# Tuning a nanobody against a YopX domain protein

The target, a YopX domain-containing protein from the Terrabacteria group, has this sequence: MREILFKAKRLDNREWVEGSLISFADGGRAILPSKSAALCKKGASLFFTVNCLEVDPSTVCQYTGLTDRNGAKVFENDKMIFYAYGKNYCGFVEFINGSFGVNCKVAEPFLDDAISKHKAIVIGNIHDGEGGQHEERQK

The starting nanobody has this one: QVQLQESGGGLVQPGGSLRLSCAASGDISSLNVMGWYRQSPGKQRELVATIVLDINGDHVYSVKGRFTISRENAKNAWYLQMNSLKPEDTGVYYCHAYDFRSGSSWGQGTQVTVSS

Modelled complex:
């Protein structure tokens, strides 16, 4: 895995942000977006001011290192859809037993197999349902 | 193959709204997923919203609550309503259709610019 990346929902506006994860001793989390860091010095001591964004710890998702067939980066807890054995499957990406898989309840293919063999694509994340997910029937 | 044509992009002030349209033609009978992606300057293409077609109804997913995807009753058009636009929403917006057998079809892209 060459790129270490996370995404999470910002506490202030509930939007996704990607970058480096910062974990605090009290359980708080923040993300430092790429190219937003600044260094400050105070006297002989090193002092940083960084533009990091506090995030909801429960929404922190690790980048898997894989992209789907549409070029979307695949993160932990992303929802994916694929077709196998005559029907559609929808599942979420999880890390289990040393690898990423797509948990569909009744089956859990490896993530790379889901993408390469079953043409899986990202359709959202389990945390998107906080005001953006709708079911709309059209006939 | 499915052909896709976007419209509705343009220049808008922060806080404004735009409605993007995607018109589909060709063999649309087997589409499974419809959606919108965007590519901001210096970034990779990213998912904005999707509709997954299912026999029991559509499943609608949007990354942002400010954005709403919808479709016509037939599979031949879908829309992205973008409200409360911010400068970071600037980018090229691509209409997307997905069929598990034949893969993705993409529109040519429509520019959205959010600037004072």
């Amino acid at each position: 895995m060459r790129e270490i990346l996370f995404k999470a929902k910002r506490l202030d506006n509930r939007e996704w942000v990607e970058g480096s994860l910062i974990s605090f001793a009290d359980g708080g989390r923040a993300i430092l977006p790429s190219k937003s860091a600044a260094l400050c010095k105070k006297g002989a001591s090193l002092f940083f001011t960084v533009n990091c964004l506090e995030v909801d710890p429960s929404t922190v998702c690790q980048y898997t290192g894989l992209t789907d067939r549409n070029g979307a980066k695949v993160f932990e807890n992303d929802k994916m859809i694929f077709y196998a054995y005559g029907k559609n499957y929808c599942g979420f990406v999880e890390f289990i037993n040393g690898s990423f898989g797509v948990n569909c309840k009744v089956a859990e293919p490896f993530l790379d197999d889901a993408i390469s063999k079953h043409k899986a694509i990202v359709i959202g994340n389990i945390h998107d349902g906080e005001g953006g997910q709708h079911e709309e029937r059209q006939k | 193959q499915v052909q896709l044509q976007e419209s509705g992009g343009g220049l808008v002030q922060p806080g404004g709204s735009l409605r993007l349209s995607c018109a589909a033609s060709g063999d649309i009978s087997s589409l499974n997923v419809m959606g919108w992606y965007r590519q901001s300057p210096g970034k990779q293409r990213e998912l904005v919203a999707t509709i997954v077609l299912d026999i029991n109804g559509d499943h609608v997913y949007s990354v942002k609550g400010r954005f709403t995807i919808s479709r016509e009753n037939a599979k031949n058009a879908w829309y992205l309503q973008m409200n409360s636009l911010k400068p970071e929403d600037t980018g090229v917006y691509y209409c997307h259709a997905y069929d598990f057998r034949s893969g993705s079809s993409w529109g040519q892209g429509t520019q959205v610019t959010v600037s004072s």

Residues are numbered sequentially along each chain, with no antibody numbering scheme. The structures here are models, and every verdict on binding is a prediction drawn from them, not a measurement.

The site centers on target strands carrying I81, Y83, N88, I121 and I123. The nanobody covers them with its three CDR loops and part of its framework, which also reaches the target's N70 loop and forms salt bridges with its E15. Each round mutates the best design so far, the incumbent, and is judged against it.

## The CDR3 tip

What does F100->M do in the binder's CDR3? It is predicted to weaken binding severely. F100 lies against target I81, F82, Y83 and N88, and with methionine there the model finds no reliable pose. In this loop, a flexible chain seems a poor substitute for a broad, rigid ring.

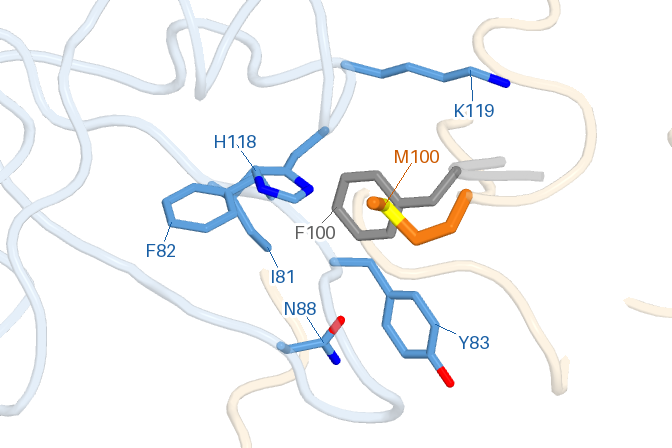
F100->M near target I81, F82, Y83 and N88, with the old side chain gray, the new one orange and target residues blue. Here and below, any dashes link polar atoms that lie close in one sampled model; the text counts only contacts that most of the models share.

How does R101->P fare next door? It underperforms in silico. The backbone of R101 hydrogen-bonds to target K119, while the proline variant cannot be placed with confidence. Proline restricts backbone angles and has no amide hydrogen, so it may distort the loop.

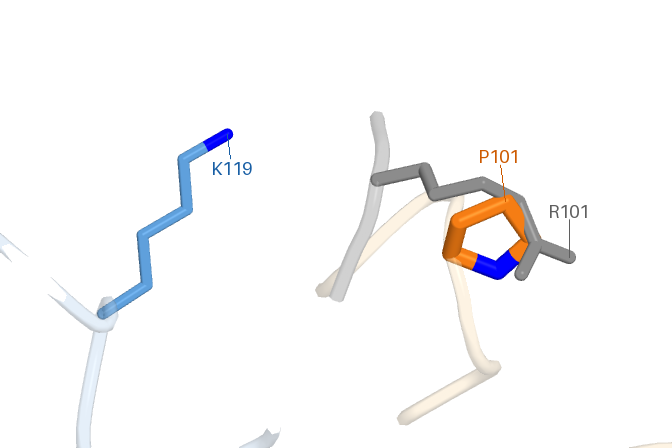
R101->P beside target K119.

And the two together, F100->M/R101->P? The pair is far inferior by the score. It disturbs both the ring's packing and the link to target K119, and no convincing complex emerges. Neither mutation rescues the other.

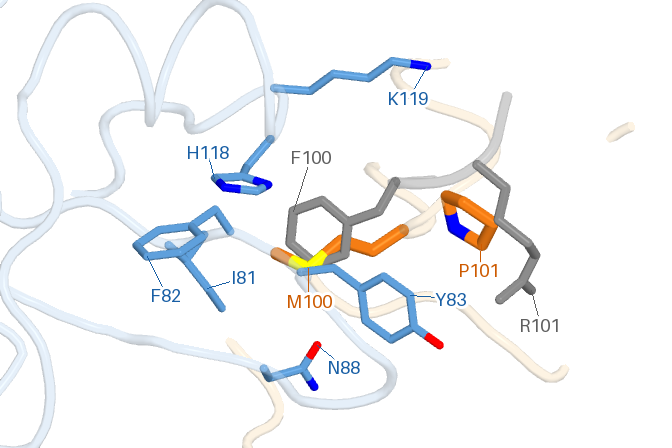
F100->M/R101->P with target I81, F82, Y83, N88 and K119.

Does a branched side chain, F100->V, suit this spot? It is predicted to be highly damaging, and the docking is again uncertain. Valine is hydrophobic but probably too short to span the target surface from I81 to N88.

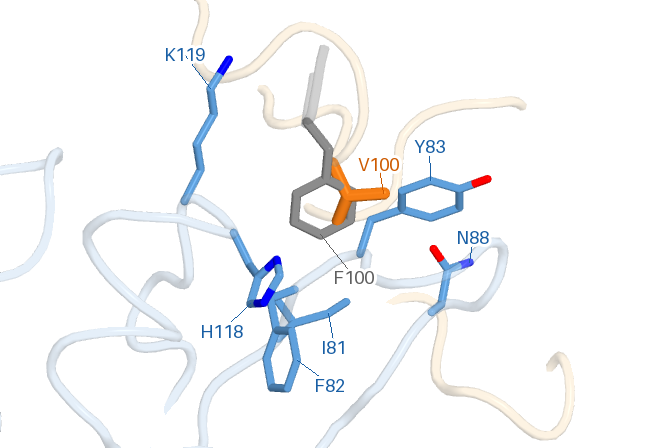
F100->V facing target I81, F82, Y83 and N88.

## Across the three loops

What comes of V33->F/I55->D, in CDR1 and CDR2? The variant underperforms badly in silico and has no dependable pose. Binder V33 rests on target I121, where a ring could be too bulky, while I55 only grazes target R137. Either mutation could be responsible.

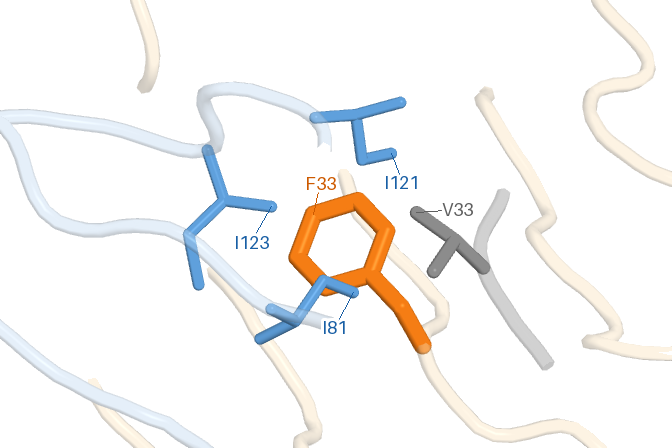
V33->F among target I81, I121 and I123.

How about H96->S/F100->Y, both in CDR3? This is inferior by the score. S96 gives up the histidine's hydrogen bond and packing with target N70, and Y100 keeps only Y83 of the ring's former partners. The binder shifts, gaining contacts that include a salt bridge from its D54 to target R137, but these apparently do not repay the losses.

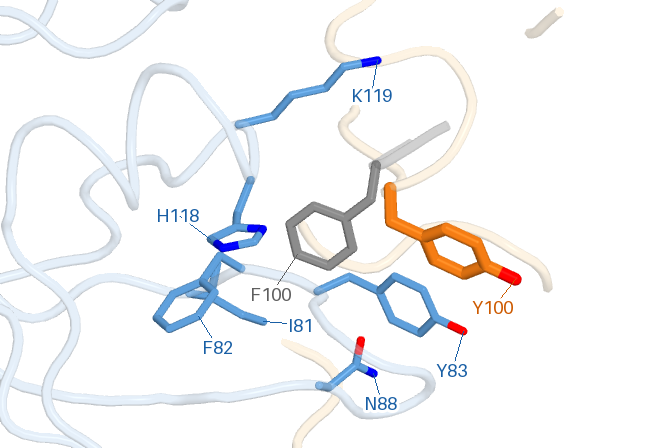
F100->Y near target I81, F82, Y83 and N88.

What happens with T50->P/D58->S, at either end of CDR2? Predicted binding falls sharply, and the model cannot settle on a pose. Binder T50 packs against target I123 and hydrogen-bonds to its backbone, whereas D58 merely brushes E135, R137 and Q138. Proline is the likelier culprit, since it removes the hydroxyl and fits strands poorly, but it is not tested alone.

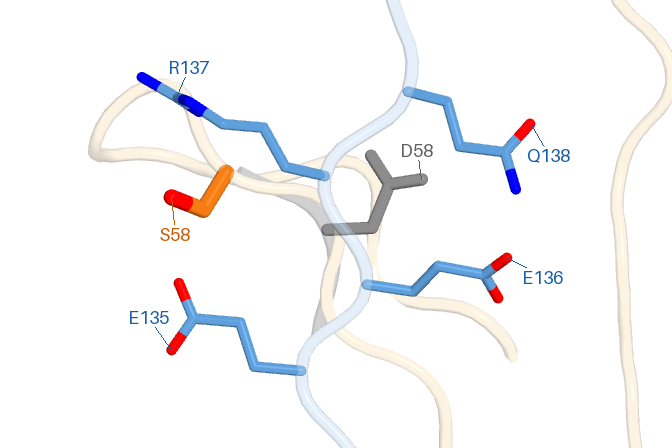
D58->S, laid onto the earlier design's pose, with target E135, E136, R137 and Q138.

Where does N56->D/R101->P land? It is predicted to be damaging. Binder N56 and R101 make backbone hydrogen bonds to target R137 and K119 respectively, and the variant has no trustworthy pose. The proline already underperforms by itself, so this says little about the aspartate.

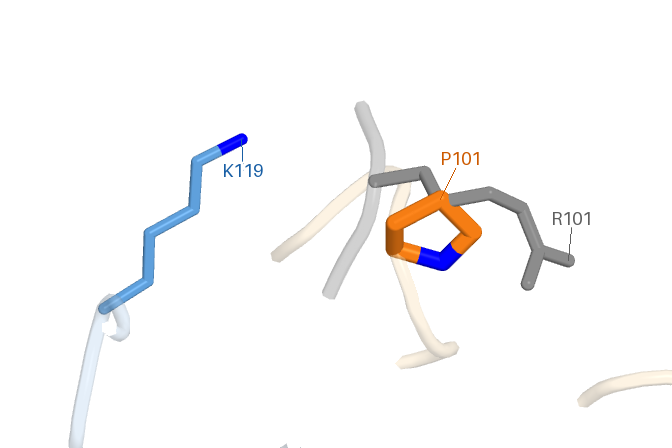
R101->P next to target K119.

What about D58->H/R101->S? The pair is superior by the score and becomes the incumbent. H58 only skims target R137, and S101 trades the backbone bond to K119 for a glancing contact. Binder Y98 gains packing on target R69, while Y37 stops packing on N70 and N73 lets go of K139.

These contacts do not readily explain the gain. They do suggest that proline's trouble at 101 goes beyond a lost hydrogen bond, since serine loses it too.

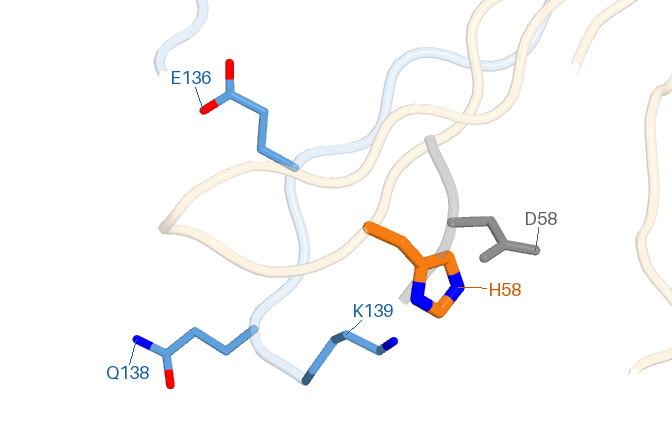
D58->H near target E136, Q138 and K139.

What does N32->D bring to CDR1? It is predicted to strengthen binding and is carried forward. The asparagine hardly reaches target N88, but the aspartate forms a hydrogen bond with it, plausibly because a carboxylate is a good acceptor for an amide. The gain comes even though binder Y61 leaves target K79 and I123, and K64 loses its salt bridge to E15.

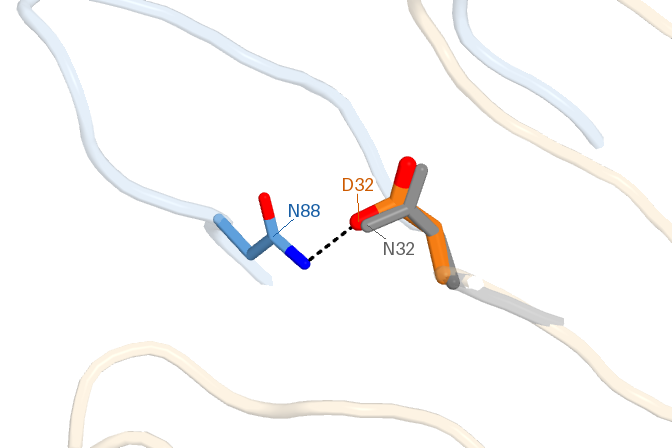
N32->D opposite target N88.

How does this incumbent take H58->D/F100->M? The variant is far inferior by the score. H58 has no lasting target contact at this stage, but F100 covers its original patch and also engages target K119 through packing and a backbone hydrogen bond. No reliable pose survives, echoing the earlier methionine variants.

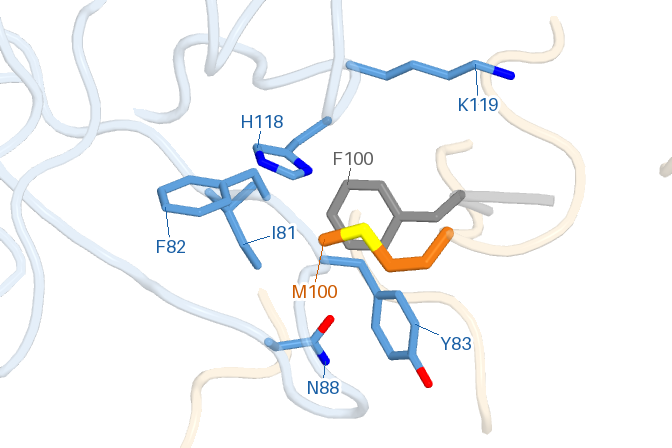
F100->M with target I81, F82, Y83, N88 and K119.

And H58->D alone? It underperforms in silico, though less severely. D58 sits at the fringe of target E135, E136 and R137, and the binder moves. Its Y61 and K64 recover their contacts, but I55 loses packing on target K87 and Y89 and a backbone hydrogen bond with N88. Histidine may matter through the pose it favors, since it has no steady partner of its own.

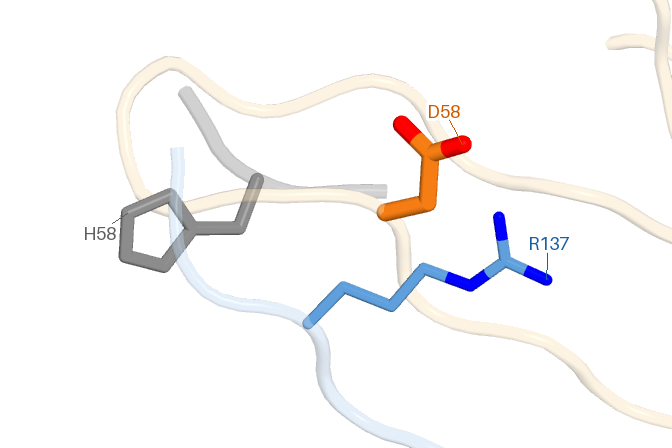
H58->D near target R137, with the old binder laid onto the new pose.

## CDR3 and the N70 loop

What is the effect of S101->I/S104->A in CDR3? It is predicted to weaken binding. Isoleucine at 101 makes the same marginal contact with target K119 as serine. Alanine at 104 has no hydroxyl and loses the hydrogen bond to target N70, the most visible cost, though the mutations are not separated.

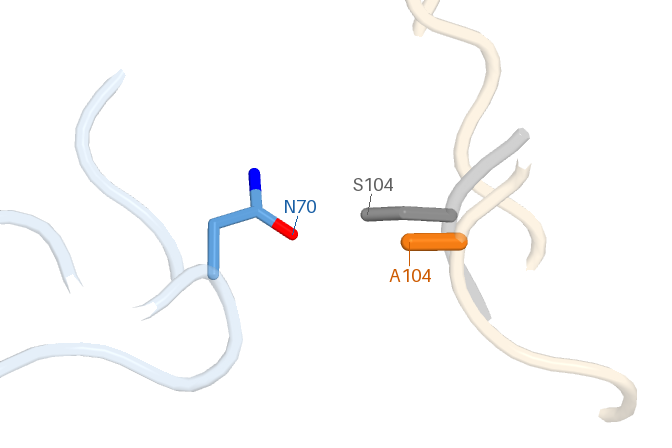
S104->A beside target N70.

How does Y98->Q/F100->M perform? It outperforms the incumbent in silico and replaces it. Q98 still packs on target I121 but drops the tyrosine's hydrogen bond to the K119 backbone. M100 keeps I81, F82 and N88, releases Y83 and K119, and adds I121.

The pose shifts, bringing in the framework: binder Y37 packs on target N70, R45 hydrogen-bonds to that residue's backbone, and Q44 meets K73. Binder V33, L53 and I55 lose contacts with I121, N88 and K87 respectively. Every earlier M100 variant retains Y98 and fares badly, so the smaller glutamine may let methionine seat differently. Y98->Q is never tried alone.

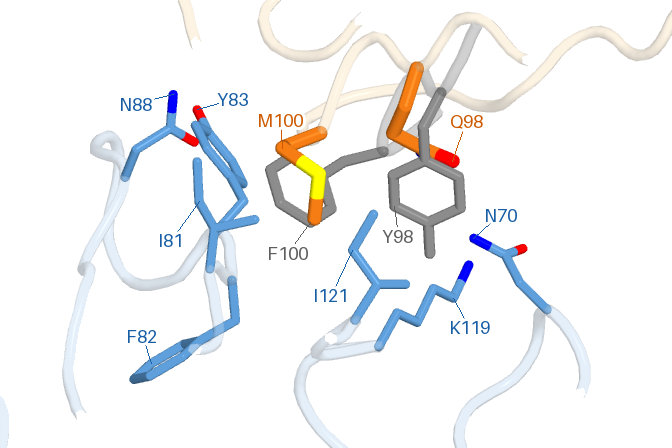
Y98->Q/F100->M with target N70, I81, F82, Y83, N88, K119 and I121.

## The hydrophobic strands and their rim

What follows from T50->I/M100->L, in CDR2 and CDR3? The pair is predicted to be strongly damaging. I50 still packs on target I123 but cannot make threonine's hydrogen bond to its backbone. L100 touches I81 and Y83, giving up F82, N88 and I121. As the binder shifts, its V33 leaves I123 and Y61 leaves K79. Both the missing hydroxyl and leucine's branched shape may contribute.

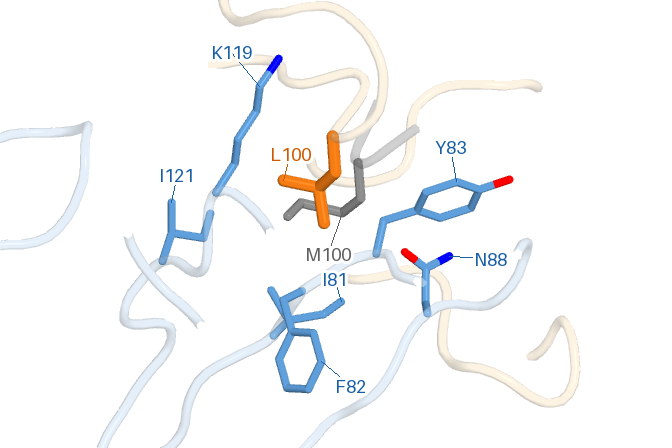
M100->L near target I81, F82, Y83, N88 and I121.

Does N56->D/H58->D in CDR2 change the picture? It is predicted to be tolerated, scoring about level, and the incumbent stays. D56 loses the asparagine's faint contact with target R137, while D58 only brushes E136 and R137. Like-charge proximity moves from binder E46 and target E18 to binder E88 and target E15. The earlier penalty for D58 thus appears to depend on context.

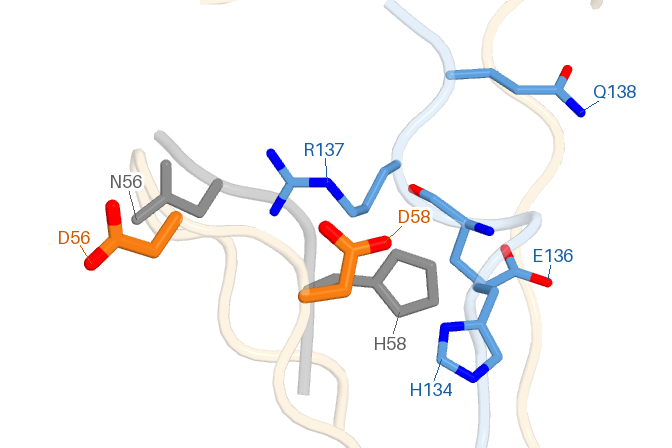
N56->D/H58->D with target H134, E136, R137 and Q138.

What of D32->E/L53->F, in CDR1 and CDR2? It is inferior by the score. E32 preserves the hydrogen bond to target N88, and neither residue at binder position 53 holds a steady target contact. The contacts leave this drop unexplained.

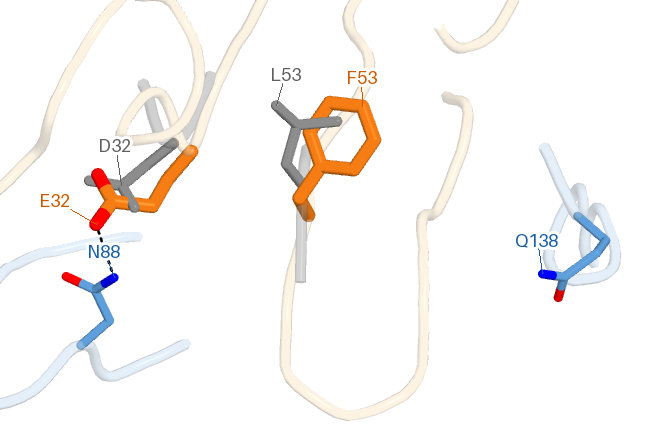
D32->E/L53->F with target N88 and Q138.

How does D32->A/S101->W turn out? It is predicted to weaken binding greatly, leaving no credible pose. Alanine cannot make the aspartate's hydrogen bond to target N88. Binder S101 now sits against target Y83, where tryptophan may be too large. The loss could come from either or both.

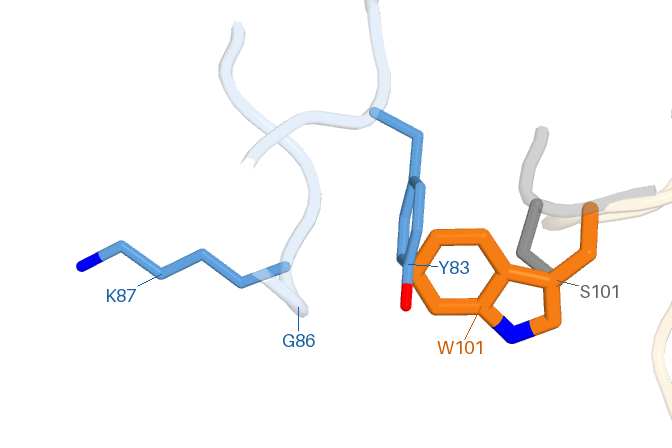
S101->W, laid onto the earlier design's pose, near target Y83, G86 and K87.

## What this surface favors

The best design overall carries N32->D, D58->H, Y98->Q, F100->M and R101->S. It is far superior to the start by the score, and its interface is modeled with confidence.

Its sequence is: QVQLQESGGGLVQPGGSLRLSCAASGDISSLDVMGWYRQSPGKQRELVATIVLDINGHHVYSVKGRFTISRENAKNAWYLQMNSLKPEDTGVYYCHAQDMSSGSSWGQGTQVTVSS

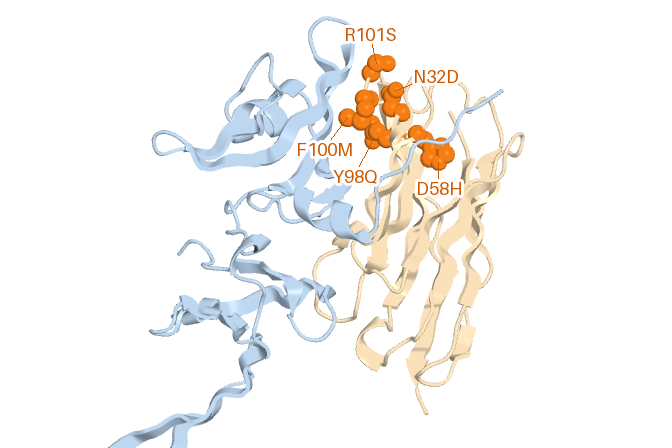
The whole final complex, with the target pale blue, the binder pale orange and side chains that differ from the start as orange spheres.

The predictions favor hydrophobic cover over target I81, F82, I121, V122 and I123, supplied by binder V33, L47, V52, Y61 and M100. Position 100 is especially sensitive and is best chosen together with 98: phenylalanine suits Y98, while methionine is favored only alongside Q98.

Around that core, they favor well-placed polar groups. Binder D32 hydrogen-bonds to target N88, the one gain traced to a single mutation, and T50 bonds to the backbone of I123. Binder Y37, R45 and W106 engage target N70, and variants that replace H96 or S104 near it underperform. Basic K64, R66 and K86 pair with target E15, although no round mutates them. A small serine suits binder position 101, while 56 and 58 look more forgiving in the final pose.

The predictions argue against proline at 101 and, with Y98 present, valine or methionine at 100. More tentatively, because these changes come only in pairs, they discourage bulky residues at 33 and 101, leucine at 100, and removing the hydrogen-bonding groups at 32 and 50.